A glutamine, set in a loop between an aspartate and a cysteine, lies at the heart of this site on the Link domain of mouse neurocan core protein. The binder is an antibody Fv.

Target: GGEVFYVGPARRLTLAGARAQCQRQGAALASVGQLHLAWHEGLDQCDPGWLADGSVRYPIQTPRRRCGGPAPGVRTVYRFANRTGFPAPGARFDAYCFR

Starting design: VH: EVQLVESGGGLVQPGGSLRLSCAASGFTFSSHYMNWVRQAPGKGLEWVSWINGNGKLKYYADSVKGRFTISRDNAKNSLSLQMNSLRDEDTAVYYCARRNLGYDDYGLDVWGQGTTVTVSS VL: DIQMTQSPSSVSASVGDRVTITCRASQGYYHKLAWYQQKPGKAPKFLIYAVSTLYSGVPSRFSGSGSGTDFTLTISSLQPEDFATYYCLQKKGFRYTFGGGTKVEIK

A model of the two together, with the target as the first chain:
Amino acid sequence: GGEVFYVGPARRLTLAGARAQCQRQGAALASVGQLHLAWHEGLDQCDPGWLADGSVRYPIQTPRRRCGGPAPGVRTVYRFANRTGFPAPGARFDAYCFR
Amino acid sequence: EVQLVESGGGLVQPGGSLRLSCAASGFTFSSHYMNWVRQAPGKGLEWVSWINGNGKLKYYADSVKGRFTISRDNAKNSLSLQMNSLRDEDTAVYYCARRNLGYDDYGLDVWGQGTTVTVSS
Amino acid sequence: DIQMTQSPSSVSASVGDRVTITCRASQGYYHKLAWYQQKPGKAPKFLIYAVSTLYSGVPSRFSGSGSGTDFTLTISSLQPEDFATYYCLQKKGFRYTFGGGTKVEIK
Repeated sequence: GGEVFYVGPARRLTLAGARAQCQRQGAALASVGQLHLAWHEGLDQCDPGWLADGSVRYPIQTPRRRCGGPAPGVRTVYRFANRTGFPAPGARFDAYCFR
Repeated sequence: EVQLVESGGGLVQPGGSLRLSCAASGFTFSSHYMNWVRQAPGKGLEWVSWINGNGKLKYYADSVKGRFTISRDNAKNSLSLQMNSLRDEDTAVYYCARRNLGYDDYGLDVWGQGTTVTVSS
Repeated sequence: DIQMTQSPSSVSASVGDRVTITCRASQGYYHKLAWYQQKPGKAPKFLIYAVSTLYSGVPSRFSGSGSGTDFTLTISSLQPEDFATYYCLQKKGFRYTFGGGTKVEIK
């Protein structure tokens, strides 16, 4: 088994930067499935981060107004209906890594 | 009455080991992430580690990773910190602290009174 | 890594004074900031969470504000029981980071 961890450097990362940052730490950007498994294990973090598929998400056990809307899950950073949670690759966020 | 009580502190030589315990009462222990926070004499607070409610997820400050192990026994409402390869800089009062549930709050809302660890040759 | 700088490190003040304590993140921005009060020999007490929300039972003379990297705890009229050390706490990702503390002393 691997572990999911969060990387929040001083300067936030483009998608490409996030991939590189995880690699420097001996890891890769986490997949949605890897983050979902950590969420299933009880992970609850209101901190958005890039995932390997280019989405930006955070894992929520207890729904909150500021975190992913009204439902638990691996939630997107976008709060409006019809949003996919896939920012432009040049947008800047932190990252979830897996190793 | 919500309460956390730490125990297991003491005097130990560098390189030694100690196991701290925290007894929880007055709340549903298994629903809360639990934390260890320490405070060196005359210094500020330093977060050490957390463990999630079911005990499957753990995270550590870089200064203790590889040397300290957090664990919990939900049947006994007990949190533990196994401290190995102790160093002078681990000398501190160690607090057990509960993560608040709900809202946007990840604050540590209930604390024990602490147990003192002294690492000295 | 993220560092939290509290200032001042200490302040001498009289009962009735307005006291302002700042906490500055070295980098990035934060959404989850809390304030704690600690008296000598005692565990910290939870004062404020989510930047500005008072924890249950905390007197209204305490207030929090801020955004981005800069956050402030204000005591509008200092009382004798408020002489203590105050800490900010930030959670980003999996890591909690405390500020260095601000000691409020009797002038």

All structures here are modelled, and every effect on binding is predicted from them rather than measured. Numbering runs sequentially along each chain. Antibody residues are marked heavy or light, and the rest belong to the target.

Initially, heavy Tyr33 (CDR-H1) and CDR-H2 meet the stretch from Glu41 to Asp44, while CDR-H3 reaches Asp44, Cys46, Arg64 and Arg66. CDR-L1 pairs with Asp47, and CDR-L3 covers that glutamine, Gln45, and the neighboring strands.

Heavy Y103D replaces a CDR-H3 tyrosine that grazes Arg64. The change is computed to be neutral and is not kept. The aspartate only brushes Thr62 and Pro63, suggesting a peripheral position.

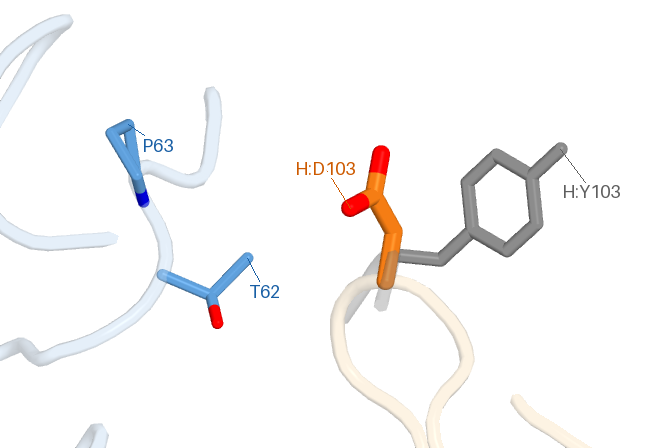
Heavy Y103D near Thr62 and Pro63, with the old side chain gray, the new one orange and target residues blue. Only one of the repeated predictions is pictured each time, with dashes for its possible hydrogen bonds; the description keeps to bonds found in a majority of the models.

In heavy N52I/L57M/L101R/Y103D, the old CDR-H2 asparagine hydrogen-bonds to the Glu41 backbone and the leucine covers Glu41 through Leu43; the CDR-H3 pair has little contact. This variant is computed to be favorable and becomes the working design. Isoleucine rests against Glu41 and Gly42, and methionine against Ala38 and Leu43. Better nonpolar packing at this helix end is plausible, though no change is isolated.

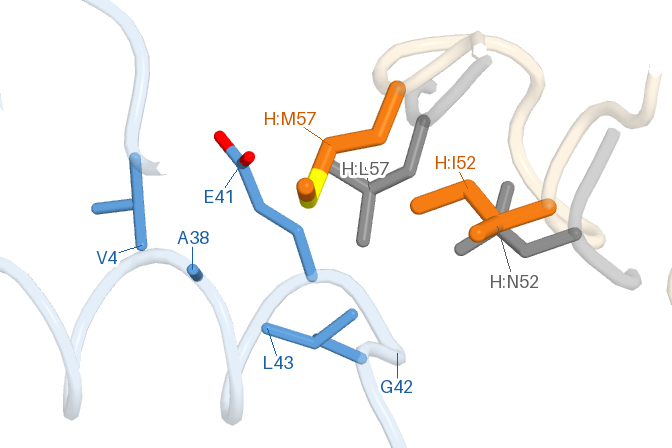
Heavy N52I/L57M beside Ala38, Glu41, Gly42 and Leu43.

Heavy Y33N/N54K with light Y30Q/G93N alters heavy-chain partners of the Glu41, Gly42 and Asp44 backbone, a CDR-L1 tyrosine on Arg12, and a CDR-L3 glycine bonded to Asp47. The result is computed to be unfavorable. The antibody shifts, light Asn93 meets Gly8, and both tyrosine replacements largely disengage, perhaps for lack of reach.

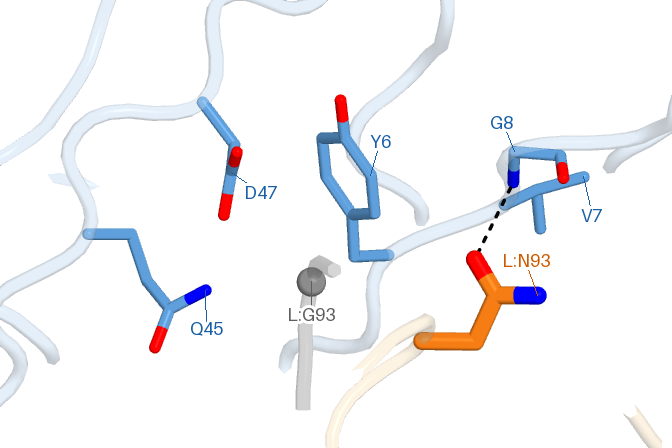
Light G93N with Gly8, Gln45 and Asp47.

Heavy Y33F/G102Y/Y106Q with light K91H replaces tyrosines bonded to the Gly42, Asp44 and Cys46 backbone, plus two residues with little contact. Computed to be about even, it is set aside. In a shifted pose, heavy Phe33 lies along Gly42 through Asp44 while heavy Gln106 has no lasting partner. The retained ring may offset some lost bonds.

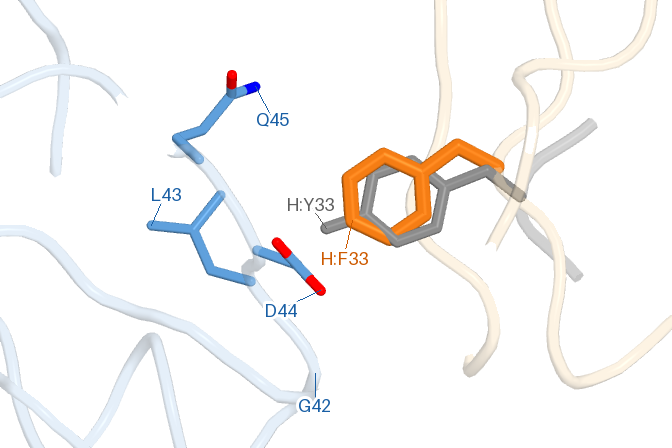
Heavy Y33F against Gly42, Leu43 and Asp44.

Next, heavy N54Y/Y106Q joins light V51D/K92N. The old heavy residues bond to the Glu41 and Cys46 backbone, light Val51 is free, and light Lys92 touches Tyr6 and pairs with Asp94. This is computed to be strongly unfavorable. No reliable pose emerges, so blaming the lost salt bridge is only a guess.

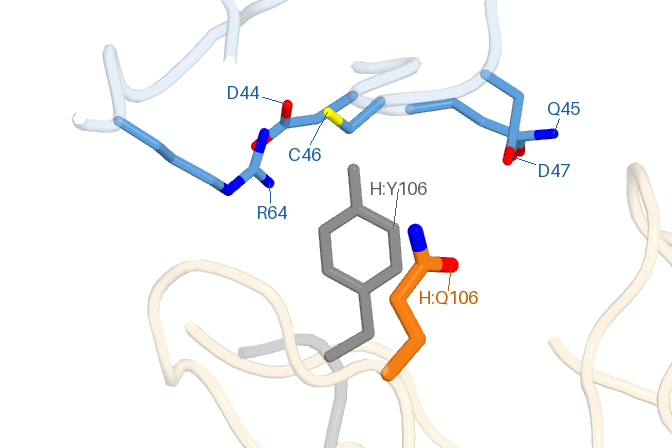
Heavy Y106Q, shown with Gln45, Cys46 and Arg64.

Heavy D104W exchanges a CDR-H3 aspartate that skims Arg64 and Arg65. The computed effect is neutral, and the aspartate stays. Tryptophan contacts Cys46, Arg66 and Cys67, but light Lys92 loses its salt bridge, so gains and losses may cancel.

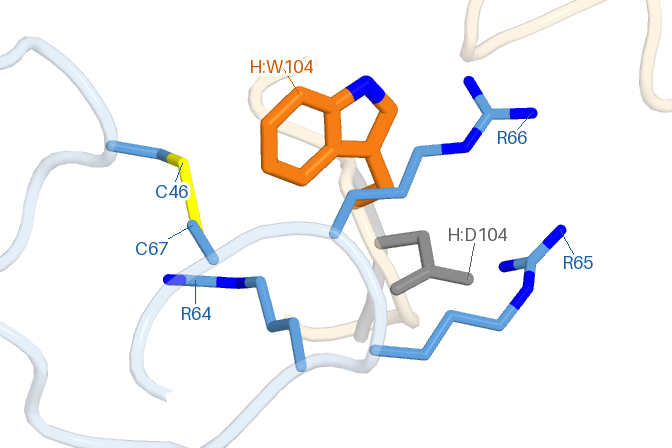
Heavy D104W near Cys46, Arg66 and Cys67.

Heavy I52N/G102D with light K92Y changes the isoleucine on Glu41 and Gly42, an unengaged glycine, and the lysine paired with Asp94. The combination is computed to be very unfavorable. Heavy Asn52 and light Tyr92 both find backbone hydrogen bonds, which apparently cannot replace the nonpolar packing and the charge pair.

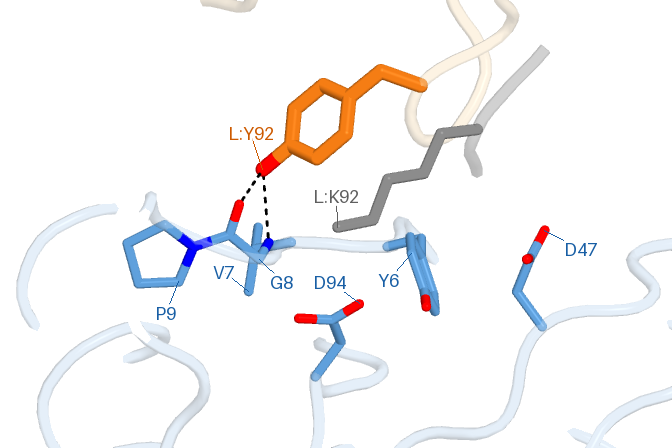
Light K92Y with Tyr6, Gly8 and Asp94.

Heavy D103Y/D104W with light G93N/F94N involves two aspartates loosely near Arg64, the glycine bonded to Asp47, and a phenylalanine nestled among Phe5, Tyr6, Leu43 and Gln45. It is computed to be sharply unfavorable, with no dependable pose. The light changes are the likelier cause, since single swaps at both heavy positions are neutral and asparagine poorly matches a largely hydrophobic patch.

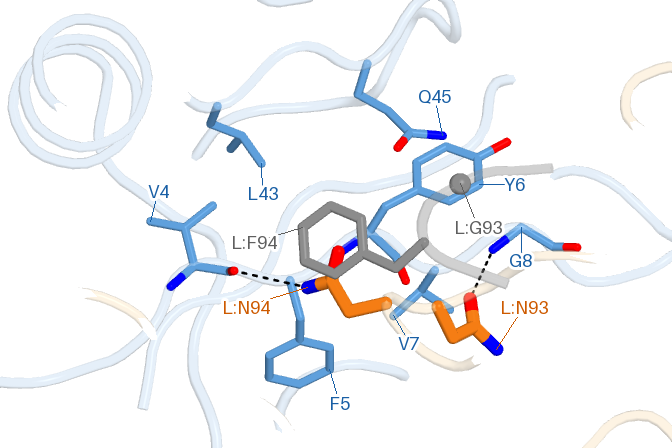
Light G93N/F94N with Phe5, Tyr6, Leu43 and Gln45.

Light H31W/V51A/K91Y spans all three light CDRs, and of the old residues only the lysine even grazes Gln45. The set is computed to be favorable and is carried forward. Light Trp31 leans on Arg66, while heavy Tyr33 and heavy Arg99 gain hydrogen bonds to Gln45. An indole suits an arginine's flat, charged end, but the benefit could equally be indirect.

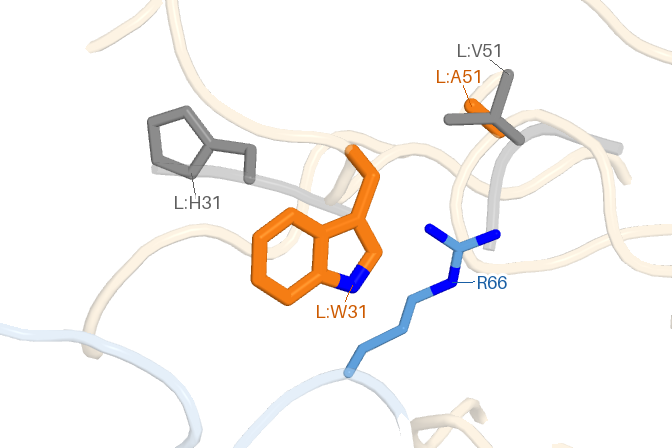
Light H31W/V51A near Arg66, with the old binder laid onto the new pose.

Heavy W50V/I52H with light W31T/A50W replaces a tryptophan brushing Leu43 and Gln45, the isoleucine on Gly42, and two light residues against Arg66. This one is computed to be highly unfavorable. Its placement is too uncertain to interpret, although crowding near Arg66 is conceivable.

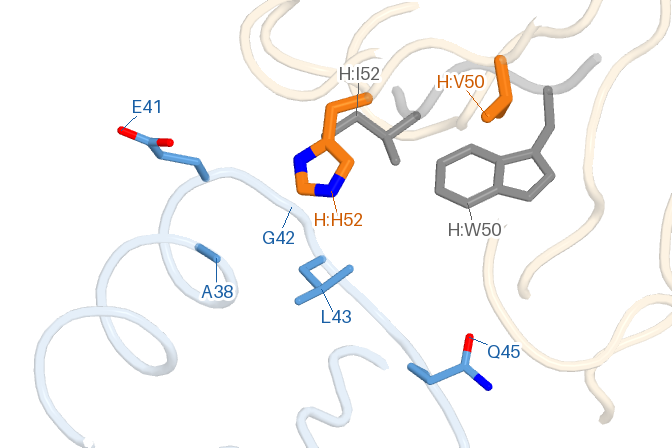
Heavy W50V/I52H with Gly42, Leu43 and Gln45.

Heavy Y59L/Y106N with light W31F changes a tyrosine skimming Phe5, another spanning Gln45, Cys46 and Arg64, and the tryptophan on Arg66. The outcome is computed to be unfavorable. Heavy Asn106 holds only Arg64, and light Phe31 meets Arg11 instead of Arg66. Reduced aromatic cover probably contributes.

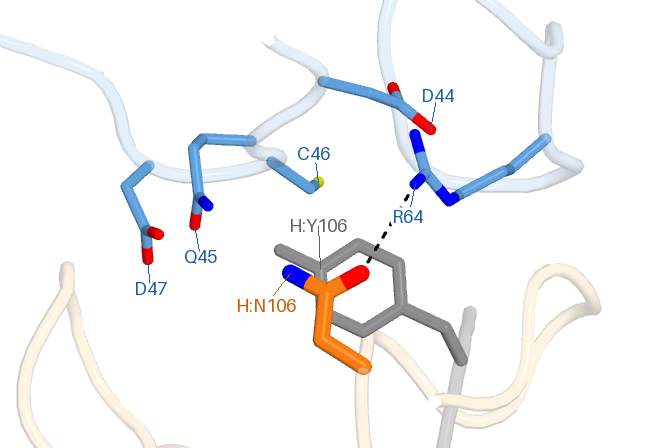
Heavy Y106N beside Gln45, Cys46 and Arg64.

In heavy Y33R/K56R/R99H with light Y30E, the original heavy Tyr33 and heavy Arg99 grip Asp44 and Gln45, heavy Lys56 touches Glu41, and light Tyr30 lies on Arg12 and Pro48. These changes are computed to be strongly unfavorable. Heavy Arg33 keeps the hydrogen bonds without the packing, heavy His99 disengages, and light Glu30 hardly reaches Arg12. Losing the Asp44 salt bridge is a likely cost.

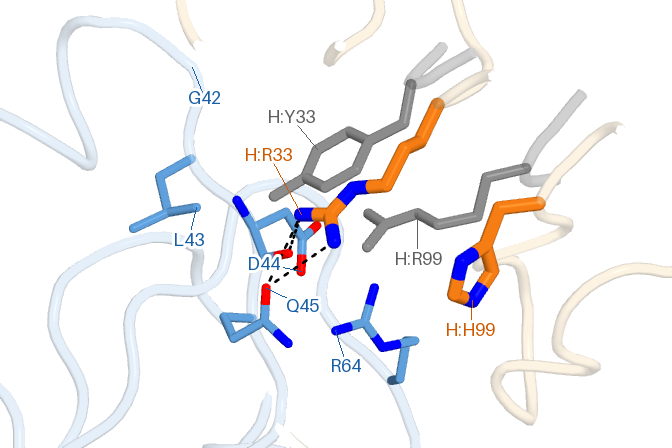
Heavy Y33R/R99H around Asp44 and Gln45.

Heavy N54H/D104E with light A50E/K92M alters the partners of Glu41, Arg65, Arg66 and Asp94, respectively. The variant is computed to be very unfavorable and yields no trustworthy pose. Methionine's inability to form a salt bridge with Asp94 is one possible reason.

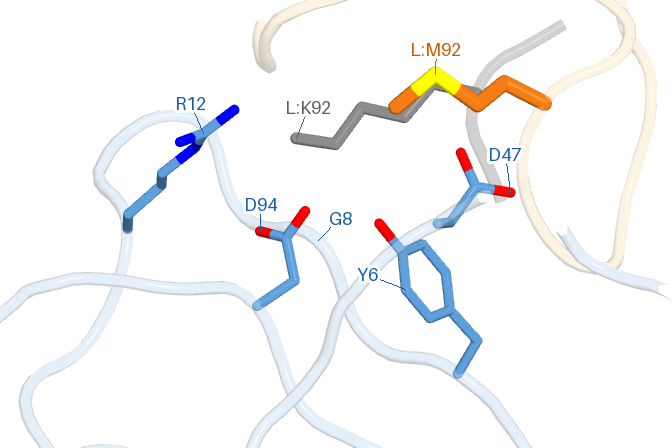
Light K92M with Tyr6 and Asp94.

Heavy N54T swaps a CDR-H2 asparagine bonded to the Glu41 backbone. Computed to be favorable, it enters the working design. Threonine preserves the bond and also presses against Glu41, so its branched side chain seems to add packing at no polar cost.

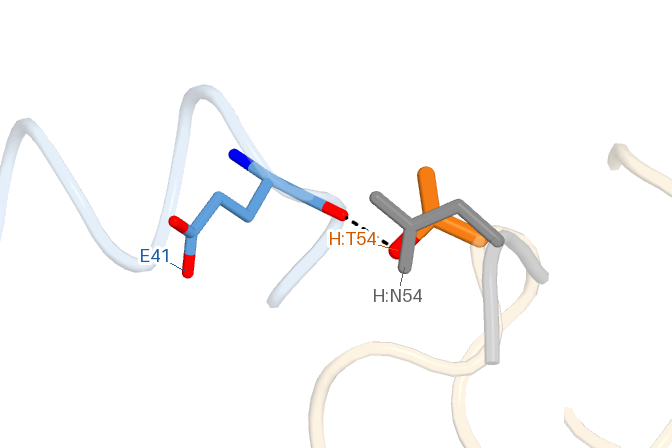
Heavy N54T next to Glu41.

Heavy Y33H/M57V/D105F with light Q27Y replaces residues lying on Asp44 and Gln45, Leu43, Cys46, and Ala10, in that order. Together they are computed to be markedly unfavorable. Light Tyr27 spreads over Gly8 through Ala10, but heavy His33 loses Gln45, heavy Val57 loses Leu43, and heavy Phe105 finds no partner. Contact at the rim apparently cannot repay losses at the center.

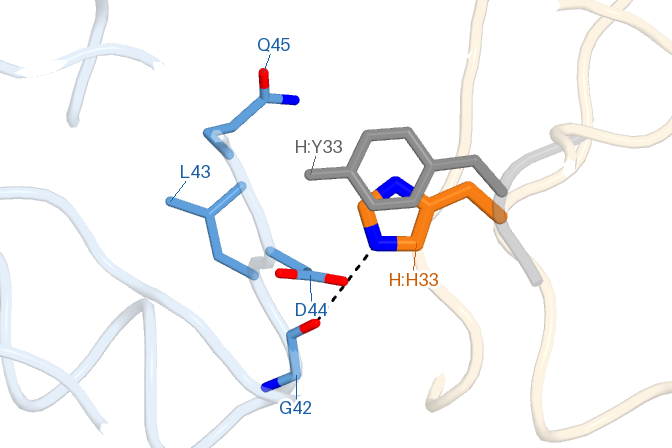
Heavy Y33H with Gly42, Asp44 and Gln45.

Heavy I52T/T54K/D104E changes the contacts to Gly42, Glu41 and Arg65. The effect is computed to be highly unfavorable. The antibody moves, heavy Lys54 leaves Glu41, and heavy Glu104 pairs with Arg66. Heavy Tyr33 also releases Gln45, suggesting that the disturbance reaches the core.

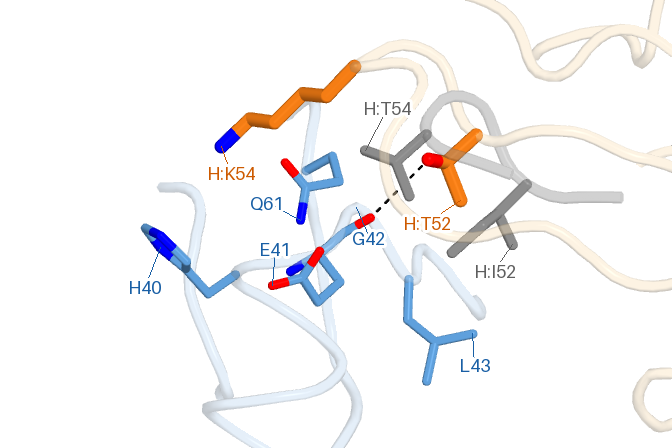
Heavy I52T/T54K near His40, Glu41, Gly42 and Gln61.

Heavy Y33Q with light K32M/G93R replaces the tyrosine on Asp44 and Gln45, the CDR-L1 lysine paired with Asp47, and the glycine whose backbone bonds to Gln45 and Asp47. It is computed to be strongly unfavorable. Light Arg93 reaches Asp94 in a shifted pose but sits near the positive Arg12. The salt bridges to Asp44 and Asp47 disappear, probably outweighing the new one.

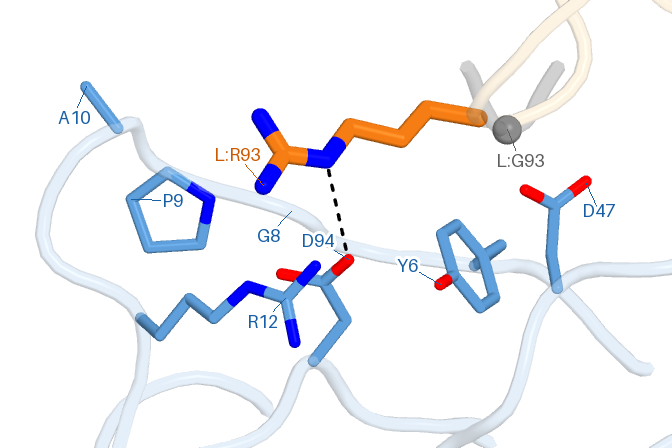
Light G93R among Tyr6, Arg12, Asp47 and Asp94.

The best design overall carries heavy N52I/N54T/L57M/L101R/Y103D and light H31W/V51A/K91Y. It is computed to be far more favorable than the start, with a confidently modelled interface.

Final design: VH: EVQLVESGGGLVQPGGSLRLSCAASGFTFSSHYMNWVRQAPGKGLEWVSWIIGTGKMKYYADSVKGRFTISRDNAKNSLSLQMNSLRDEDTAVYYCARRNRGDDDYGLDVWGQGTTVTVSS VL: DIQMTQSPSSVSASVGDRVTITCRASQGYYWKLAWYQQKPGKAPKFLIYAASTLYSGVPSRFSGSGSGTDFTLTISSLQPEDFATYYCLQYKGFRYTFGGGTKVEIK

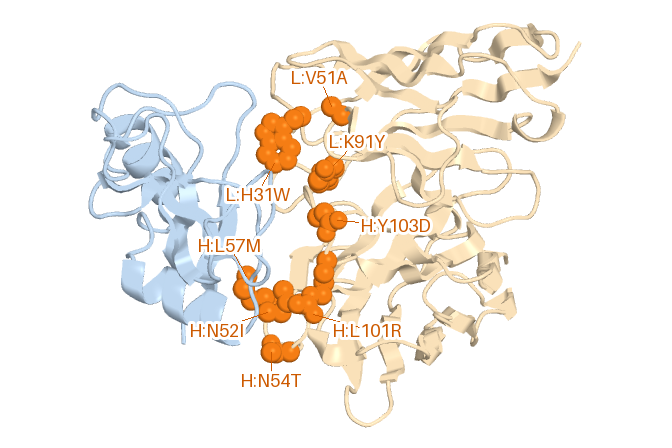
The final complex, with the target pale blue, the binder pale orange and side chains that differ from the start as orange spheres.

The predictions favor a binder that holds the loop from Asp44 to Asp47 with aromatic rings at heavy 33 and 106, and that answers Asp44, Asp47 and Asp94 with heavy Arg99, light Lys32 and light Lys92. They also favor a small light Gly93 next to light Phe94, whose ring covers the hydrophobic patch. Around Glu41 through Leu43, the preference is for nonpolar heavy Ile52 and heavy Met57 alongside heavy Thr54, the only gain traced to a single change. Light Trp31 and heavy Asp104 meet Arg66 and Arg65, although heavy 104 also tolerates tryptophan in an earlier design.

Avoid trading the central aromatics for small polar residues, removing the positive partners of the target's aspartates, or enlarging light Gly93. These cautions are inferences, because each comes from variants with several changes.